# Substitutions in a minibinder against a DUF1476 protein from Epibacterium ulvae

The target, a DUF1476 domain-containing protein: MTTFDERETAFENKFAHQQTLLFFALARSNKLLGLWAASILGKPKDAADAYAASLVHEELRTATPGRVLERVAEDLHNSRSMEAVAKKHSQLLADVIEDLYHNPNQRIPNPTALP

The starting 72-residue minibinder: SLEEKIENIKENIKTVEQAIIAIKKRIKKLRKEGSPDARKRIAHLQKLLMRAKGALVYLKKRLAELEKEAAQ

Predicted complex (target, then binder):
Amino acid sequence: MTTFDERETAFENKFAHQQTLLFFALARSNKLLGLWAASILGKPKDAADAYAASLVHEELRTATPGRVLERVAEDLHNSRSMEAVAKKHSQLLADVIEDLYHNPNQRIPNPTALP
Amino acid sequence: SLEEKIENIKENIKTVEQAIIAIKKRIKKLRKEGSPDARKRIAHLQKLLMRAKGALVYLKKRLAELEKEAAQ
């Protein structure tokens, strides 16, 4: 009984940590994608921050897998293809996951904040 | 510093709690609307909800550990 409880608790702790990383990485990677796209669009700092925040919120608002990437590609027009946007996002996501693993005490973007 | 870590985790807990509330409200609204793509959108939100709930458990446990360390 105690051994089963200890093993279940250890699995739940590892699972909860993995879920935390996935949740934080999604929000942070969307923010970074937005800042990257805003730089390409030539947005000044305040507009760039607002654009990035809107992408973090867009994930929950639309509840549609891939919609954030589609919006970014639409906003970039001919500057970057949808494939290039998806590749950039995958790169950012991998970087963010590694950074959060090594620096876990960072604040995450709030996906419920309205632009 | 330890105080900075505690404050960051408290803020992250607040963000995750707000996200859980928002996700639950969105799922409820989608169920009432009955749109053609509601099932896919609800499934996506349920995955996010699972992640947010796991994150909340983890962060609260981590906060308790740091607060105990700070009391020493």
């Amino acid at each position: 009984m105690t051994t089963f409880d200890e093993r279940e608790t250890a699995f739940e702790n590892k699972f909860a940590h993995q879920q935390t990383l996935l949740f934080f990485a999604l929000a942070r990677s969307n923010k970074l994608l937005g800042l990257w796209a805003a730089s390409i669009l030539g947005k000044p700092k305040d507009a760039a921050d607002a654009y990035a925040a809107s992408l973090v919120h867009e994930e929950l608002r639309t509840a549609t897998p891939g919609r954030v990437l589609e919006r970014v590609a639409e906003d970039l027009h001919n500057s970057r293809s949808m494939e290039a946007v998806a590749k950039k996002h995958s790169q950012l996501l991998a970087d963010v996951i590694e950074d959060l693993y090594h620096n876990p005490n960072q604040r995450i973007p709030n996906p419920t904040a309205l632009p | 510093s330890l105080e900075e870590k505690i404050e960051n985790i408290k803020e992250n807990i607040k963000t995750v709690e707000q996200a859980i509330i928002a996700i639950k409200k969105r799922i409820k609204k989608l169920r009432k609307e009955g749109s053609p793509d509601a099932r896919k959108r609800i499934a996506h939100l349920q995955k996010l909800l699972m992640r947010a709930k796991g994150a909340l458990v983890y962060l609260k446990k981590r906060l308790a550990e740091l607060e105990k360390e700070a009391a020493q």

The site has three parts. A helical stretch of the target, from Asn13 to Leu26, presents Ala16, Gln19, Thr20 and the rings of Phe23 and Phe24. A second patch runs from Glu59 and Leu60 into a loop containing Ala63 and Pro65. The third is a loop from Asn105 to Thr112. The binder's first helix follows this last loop, its second lies against the helical stretch, and both reach the patch around Leu60.

All structures and effects on binding described here come from computation, not experiment. Each design is compared with the current lead, which at first is the starting sequence.

## A19Y and A55E

Together, A19Y and A55E leave a far weaker predicted binder. In the current lead, binder Ala19 grazes target Phe23, Pro111 and Thr112, while binder Ala55 rests on target Thr20. The variant cannot be placed reliably, so its contacts are unknown. A tyrosine ring may not fit, or the glutamate may bury an unpaired charge.

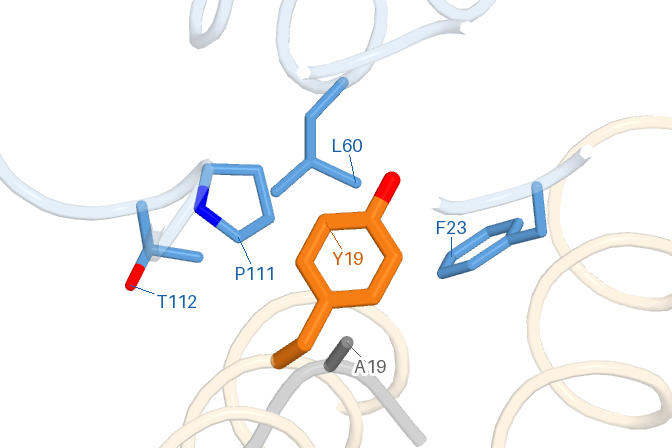
A19Y, with the old side chain in gray, the new one in orange, and target Phe23, Leu60, Pro111 and Thr112 in blue. The close-ups each come from a single predicted structure, whose polar contacts are dashed; the description keeps to bonds found in a majority of the models.

## H44L

Our model suggests that H44L hinders recognition of the target. His44, on the binder's second helix, hydrogen-bonds to target Glu59 and lies against Ala63 and Pro65. Leucine keeps only the proline contact. Its side chain has no hydrogen-bonding group, and losing both the polar link and some packing probably explains the setback.

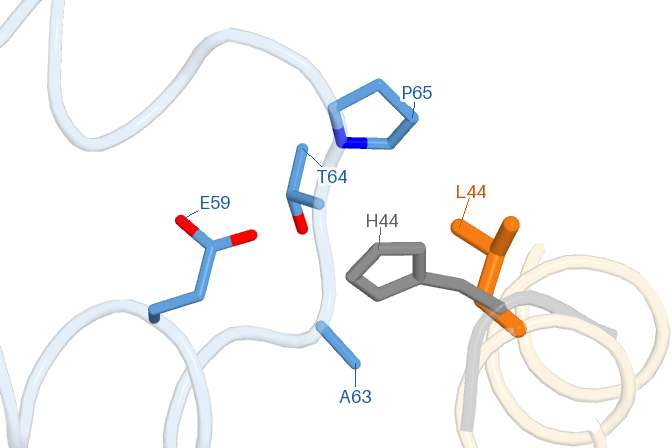
H44L beside target Glu59, Ala63, Thr64 and Pro65.

## Q46E and A55I

In the variant with Q46E and A55I, predicted binding is far weaker than in the current lead. Binder Gln46 has no stable target contact, whereas binder Ala55 sits directly on target Thr20. No dependable complex emerges. Crowding by the branched isoleucine is a reasonable suspicion, since both designs that enlarge Ala55 fare badly, but neither changes it alone.

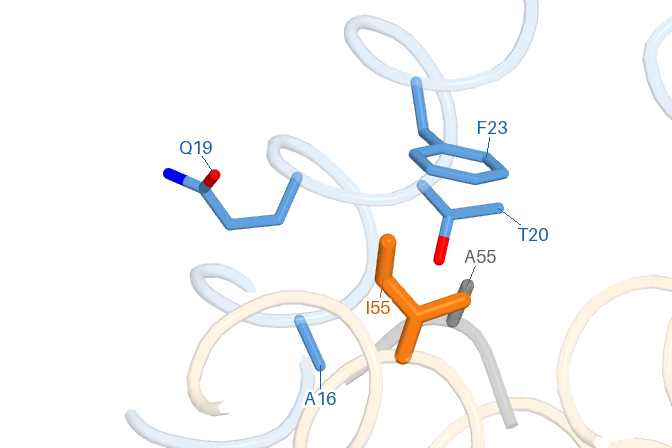
A55I with target Ala16, Gln19, Thr20 and Phe23.

## A52F and Y58H

A52F with Y58H is expected to make a much weaker binder. Binder Ala52 normally meets target Phe23, and binder Tyr58 covers target Ala16, His17 and Thr20. The variant's position on the target is uncertain. Phenylalanine could collide with the target's ring, and the smaller, more polar histidine could cover the helix less well.

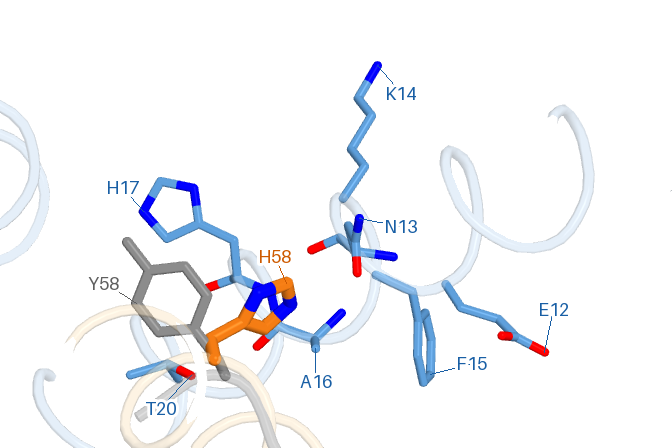
Y58H, laid onto the earlier design's pose, near target Asn13, Ala16, His17 and Thr20.

## E7S and K61Q

Our model suggests that E7S and K61Q together have little effect on recognition. Binder Glu7 only brushes target Arg107, while serine hydrogen-bonds to it. On the other helix, binder Lys61 hydrogen-bonds to target Asn13, which glutamine scarcely reaches. The gain and loss may cancel, or both bonds may matter little. The starting sequence remains the current lead.

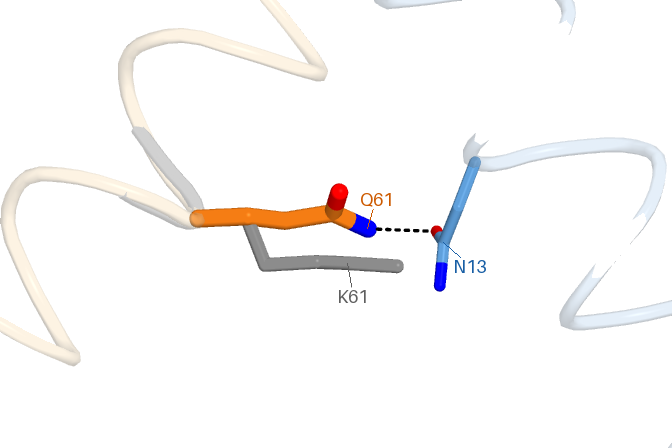
K61Q next to target Asn13.

## Q18R and L45M

With Q18R and L45M, modelled binding is weaker than in the current lead. Binder Gln18 hydrogen-bonds to target Asn110, whereas arginine merely skims Asn110 and Thr112. Binder Met45 keeps leucine's contact with target Ala63 and adds Leu60, and binder Leu48 now meets target Phe23. Extra hydrophobic contact therefore does not guarantee a better design, though which substitution does the harm is unresolved.

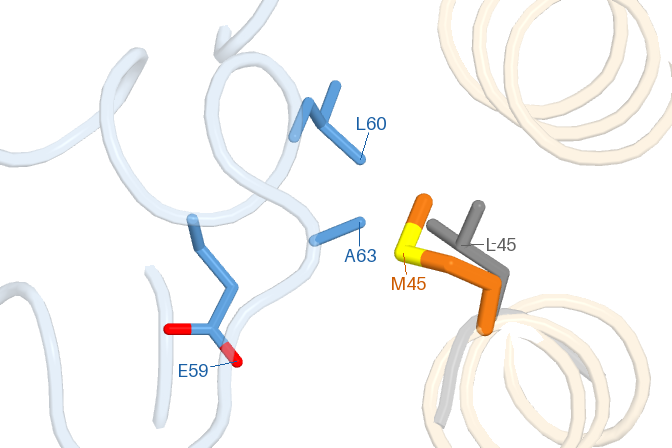
L45M among target Glu59, Leu60 and Ala63.

## H44W

H44W leaves a far weaker binder in the prediction. Where binder His44 fits against target Glu59, Ala63 and Pro65, tryptophan yields no trustworthy arrangement. Its double ring is plausibly too large for this spot. Taken with H44L, this suggests that histidine's combination of modest size and polarity suits the loop.

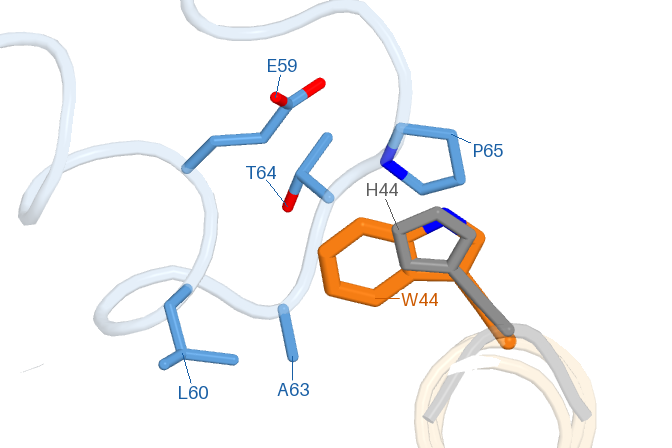
H44W with target Glu59, Leu60, Ala63, Thr64 and Pro65.

## R26A and H44L

Our model suggests that R26A with H44L severely hinders recognition. Arg26, on the binder's first helix, hydrogen-bonds to the backbone of target Arg61, near the loop that binder His44 touches. The variant has no reliable placement. Because H44L alone costs less, R26A appears to add damage, perhaps by removing a second polar attachment to the same patch.

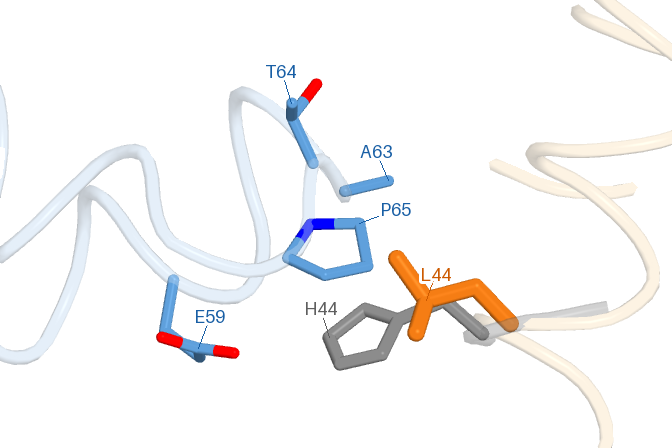
H44L, superimposed on the earlier design's pose, with target Glu59, Ala63, Thr64 and Pro65.

## A19L and R26Q

In the A19L and R26Q variant, computed binding is much weaker than in the current lead. The new contacts cannot be read with confidence. Leucine may overfill the space between binder Ala19 and target Phe23 and Pro111. Glutamine, shorter than arginine and uncharged, may miss the backbone of target Arg61. Either could account for the result.

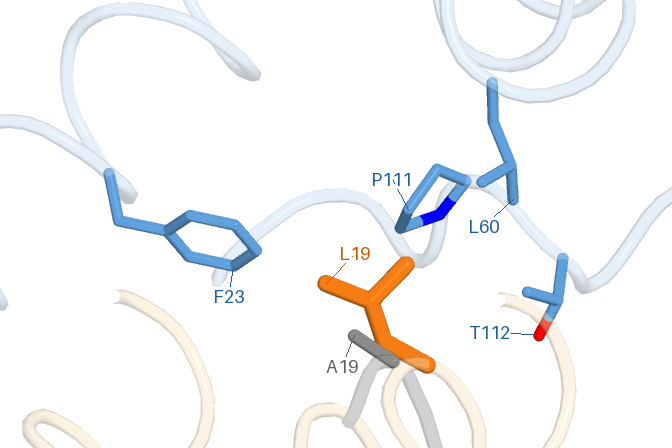
A19L facing target Phe23, Leu60, Pro111 and Thr112.

## R62Q and E65K

R62Q and E65K together produce a stronger predicted binder. Arg62, on the binder's second helix, only grazes target Asn105, and glutamine makes no lasting contact. Binder position 65 has no steady partner as either glutamate or lysine. The contacts do not explain the gain, although the altered distribution of surface charge might contribute. This design becomes the current lead, and both substitutions carry forward.

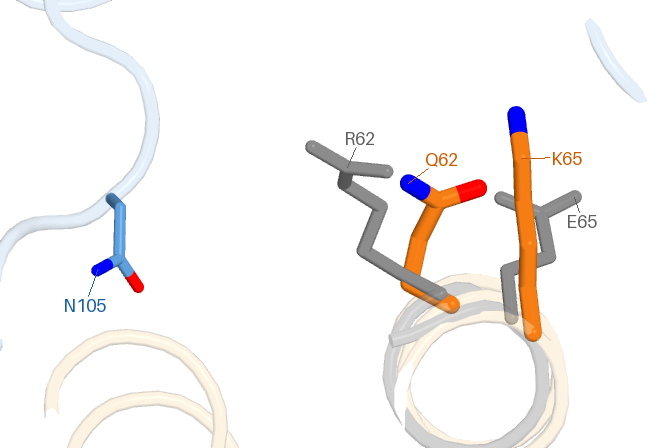
R62Q and E65K, shown with target Asn105.

## R41F and Y58D

Our model suggests that R41F with Y58D greatly impairs recognition. In the current lead, binder Arg41 touches target Ala63 and hydrogen-bonds to the backbone of Thr62, a bond that a phenylalanine ring cannot make. Aspartate at binder position 58 replaces the broad ring over target Ala16, His17 and Thr20 with a short, charged group. Both losses are plausible causes, but no convincing complex is available to inspect.

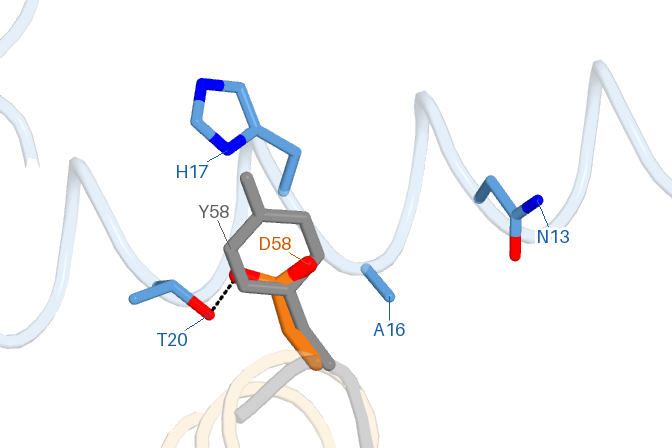
Y58D beside target Asn13, Ala16, His17 and Thr20.

## N12Q

In the N12Q variant, predicted binding is far weaker than in the current lead. Binder Asn12 rests against target Phe24 and hydrogen-bonds to the backbone of Gln106 and Ile108. Glutamine offers the same amide just one carbon farther out, yet the binder no longer settles into a clear position. Hydrogen bonds depend on distance and angle, so the extra length probably spoils a precise fit.

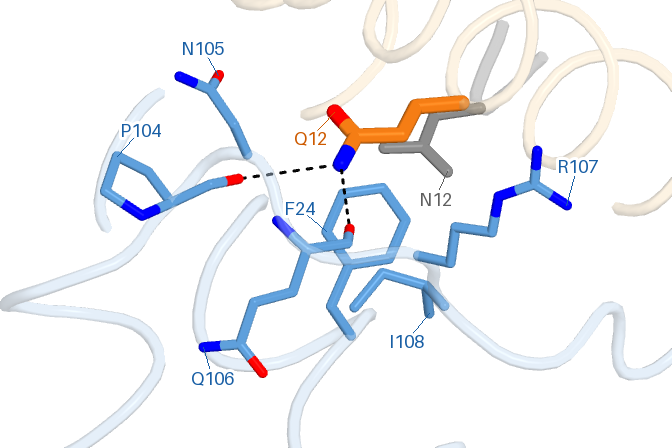
N12Q with target Phe24 and the loop from Pro104 to Ile108.

## A22G and G54A

A22G and G54A leave an about equally good binder in the model. Glycine at binder position 22 gives up a faint contact with target Thr112. Binder Gly54 hardly reaches target Ala16, Gln19 and Thr20, while alanine settles against Gln19. Binder Ala19 also gains target Pro111, and binder Met50 gains target Phe15 and Gln19. The new glycine may offset this packing by making the first helix less stable. Neither substitution is kept.

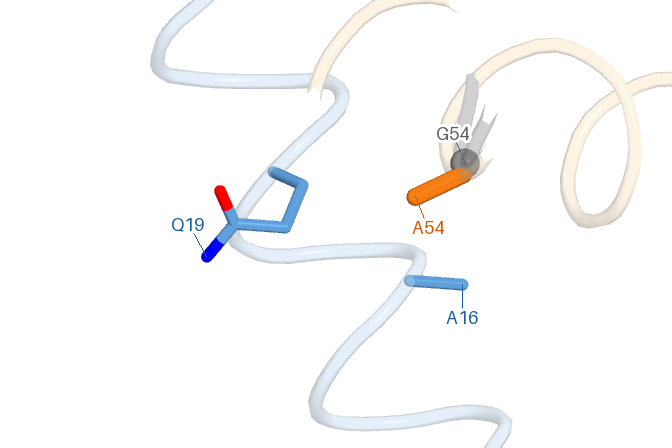
G54A near target Ala16 and Gln19.

## G54I

Our model suggests that G54I enhances recognition of the target. Where glycine makes only glancing contact, isoleucine presses against target Ala16 and Gln19. Binder Arg51 gains a hydrogen bond to that same Gln19, while binder Lys61 loses its bond to target Asn13. The larger hydrophobic side chain seems to fill a gap that alanine only partly occupies. G54I joins R62Q and E65K in the current lead.

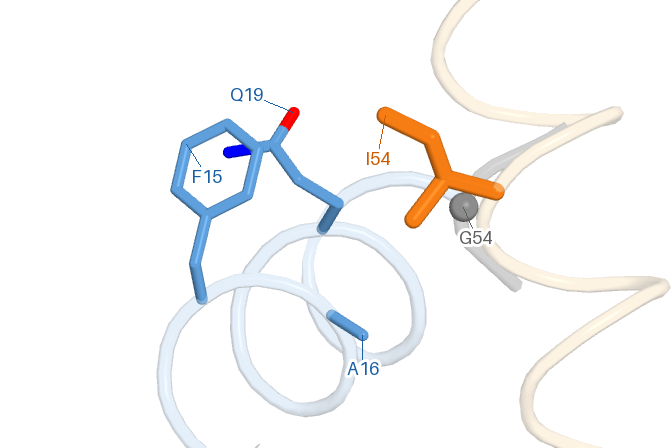
G54I with target Phe15, Ala16 and Gln19.

## R26W and L45V

With R26W and L45V, computed binding is far weaker than in the current lead. Binder Trp26 lies against target Arg61 but lacks arginine's hydrogen bond to its backbone. Binder Val45 touches target Ala63, as leucine does. The missing bond is the more visible loss, and all three designs that replace Arg26 fare very poorly, although each includes a second substitution.

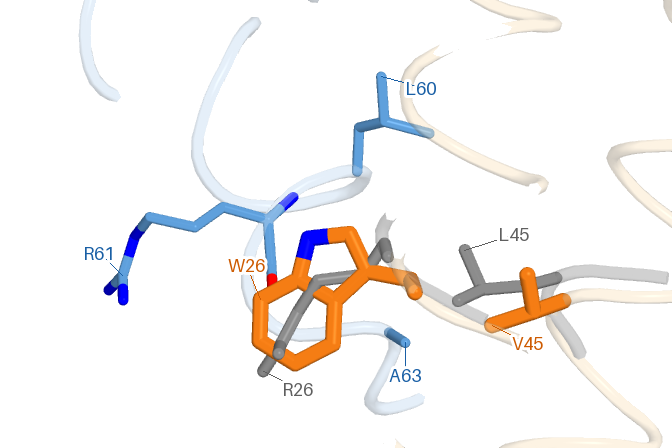
R26W and L45V beside target Leu60, Arg61 and Ala63.

## L48W and Y58W

L48W and Y58W make a much weaker predicted binder. At binder position 48, tryptophan extends leucine's contact with target Leu26 to include Leu22 and Phe23. At position 58, it keeps tyrosine's target partners, Ala16, His17 and Thr20. These contacts do not account for the drop, though accommodating two bulky rings may strain the fit.

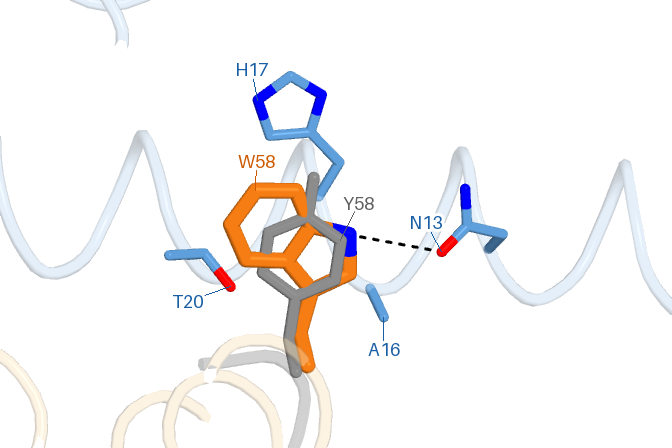
Y58W near target Asn13, Ala16, His17 and Thr20.

## Q18R and L48K

Our model suggests that Q18R with L48K improves recognition. Binder Lys48 trades leucine's contact with target Leu26 for a salt bridge to Glu59 and hydrogen bonds to the backbone of Glu59 and Thr62. Its flexible, positively charged side chain suits an acidic group surrounded by backbone oxygens. Binder Arg18 gives up the hydrogen bond to target Asn110 and leans on Thr112.

Elsewhere, binder Ala19 gains target Leu60, binder Leu59 gains target Thr20, and binder Thr15 loses target Asn110. The hydrogen bond from binder Asn8 to target Asn105 shifts from backbone to side chain. Since Q18R also appears in the poorer design with L45M, lysine is the likelier source of the gain, but it is never tested alone. Both substitutions are kept.

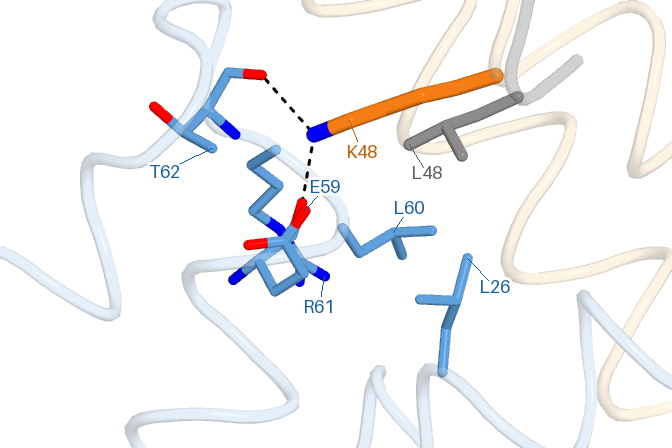
L48K with target Leu26, Glu59, Leu60, Arg61 and Thr62.

## The resulting design

The best design carries Q18R, L48K, G54I, R62Q and E65K. It is predicted to bind far better than the starting sequence, and its interface is modelled with confidence.

Its sequence: SLEEKIENIKENIKTVERAIIAIKKRIKKLRKEGSPDARKRIAHLQKKLMRAKIALVYLKKQLAKLEKEAAQ

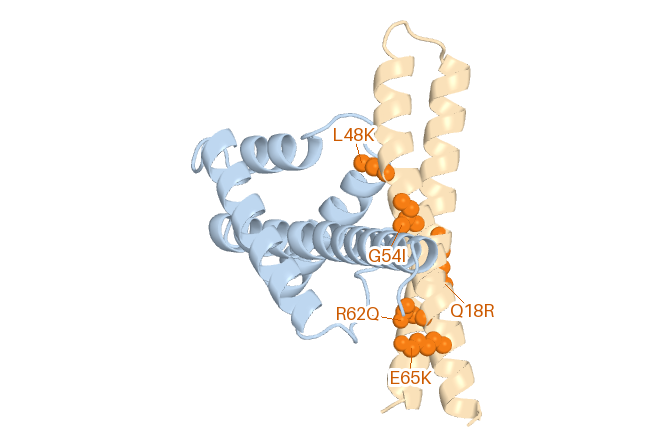
The whole final complex, with the target in pale blue, the binder in pale orange and the side chains that differ from the start as orange spheres.

## What this target wants from a binder

On the binder's first helix, the predictions favor asparagine at position 12, sized to meet the backbone of target Gln106 and Ile108. Paired substitutions suggest, less firmly, keeping a small residue at position 19 and an arginine at 26 to reach the backbone of target Arg61.

On the second helix, they favor histidine at 44, which in the final design touches target Ala63 and Pro65 without its original hydrogen bond. Lysine at 48 now engages target Glu59. Along the target's helical stretch, binder position 54 benefits from a hydrophobic isoleucine, while Ala52, Ala55 and Tyr58 seem best left alone. Binder Gln62 and Lys65 help as a pair, for no evident structural reason.

The predictions argue against lengthening binder Asn12, putting leucine or tryptophan at 44, or using tryptophan at both 48 and 58. They also suggest caution about enlarging the alanines that face target Thr20 and Phe23. Added bulk appears useful where there is a gap to fill, and risky where a small side chain already fits or a polar one already reaches the target's backbone.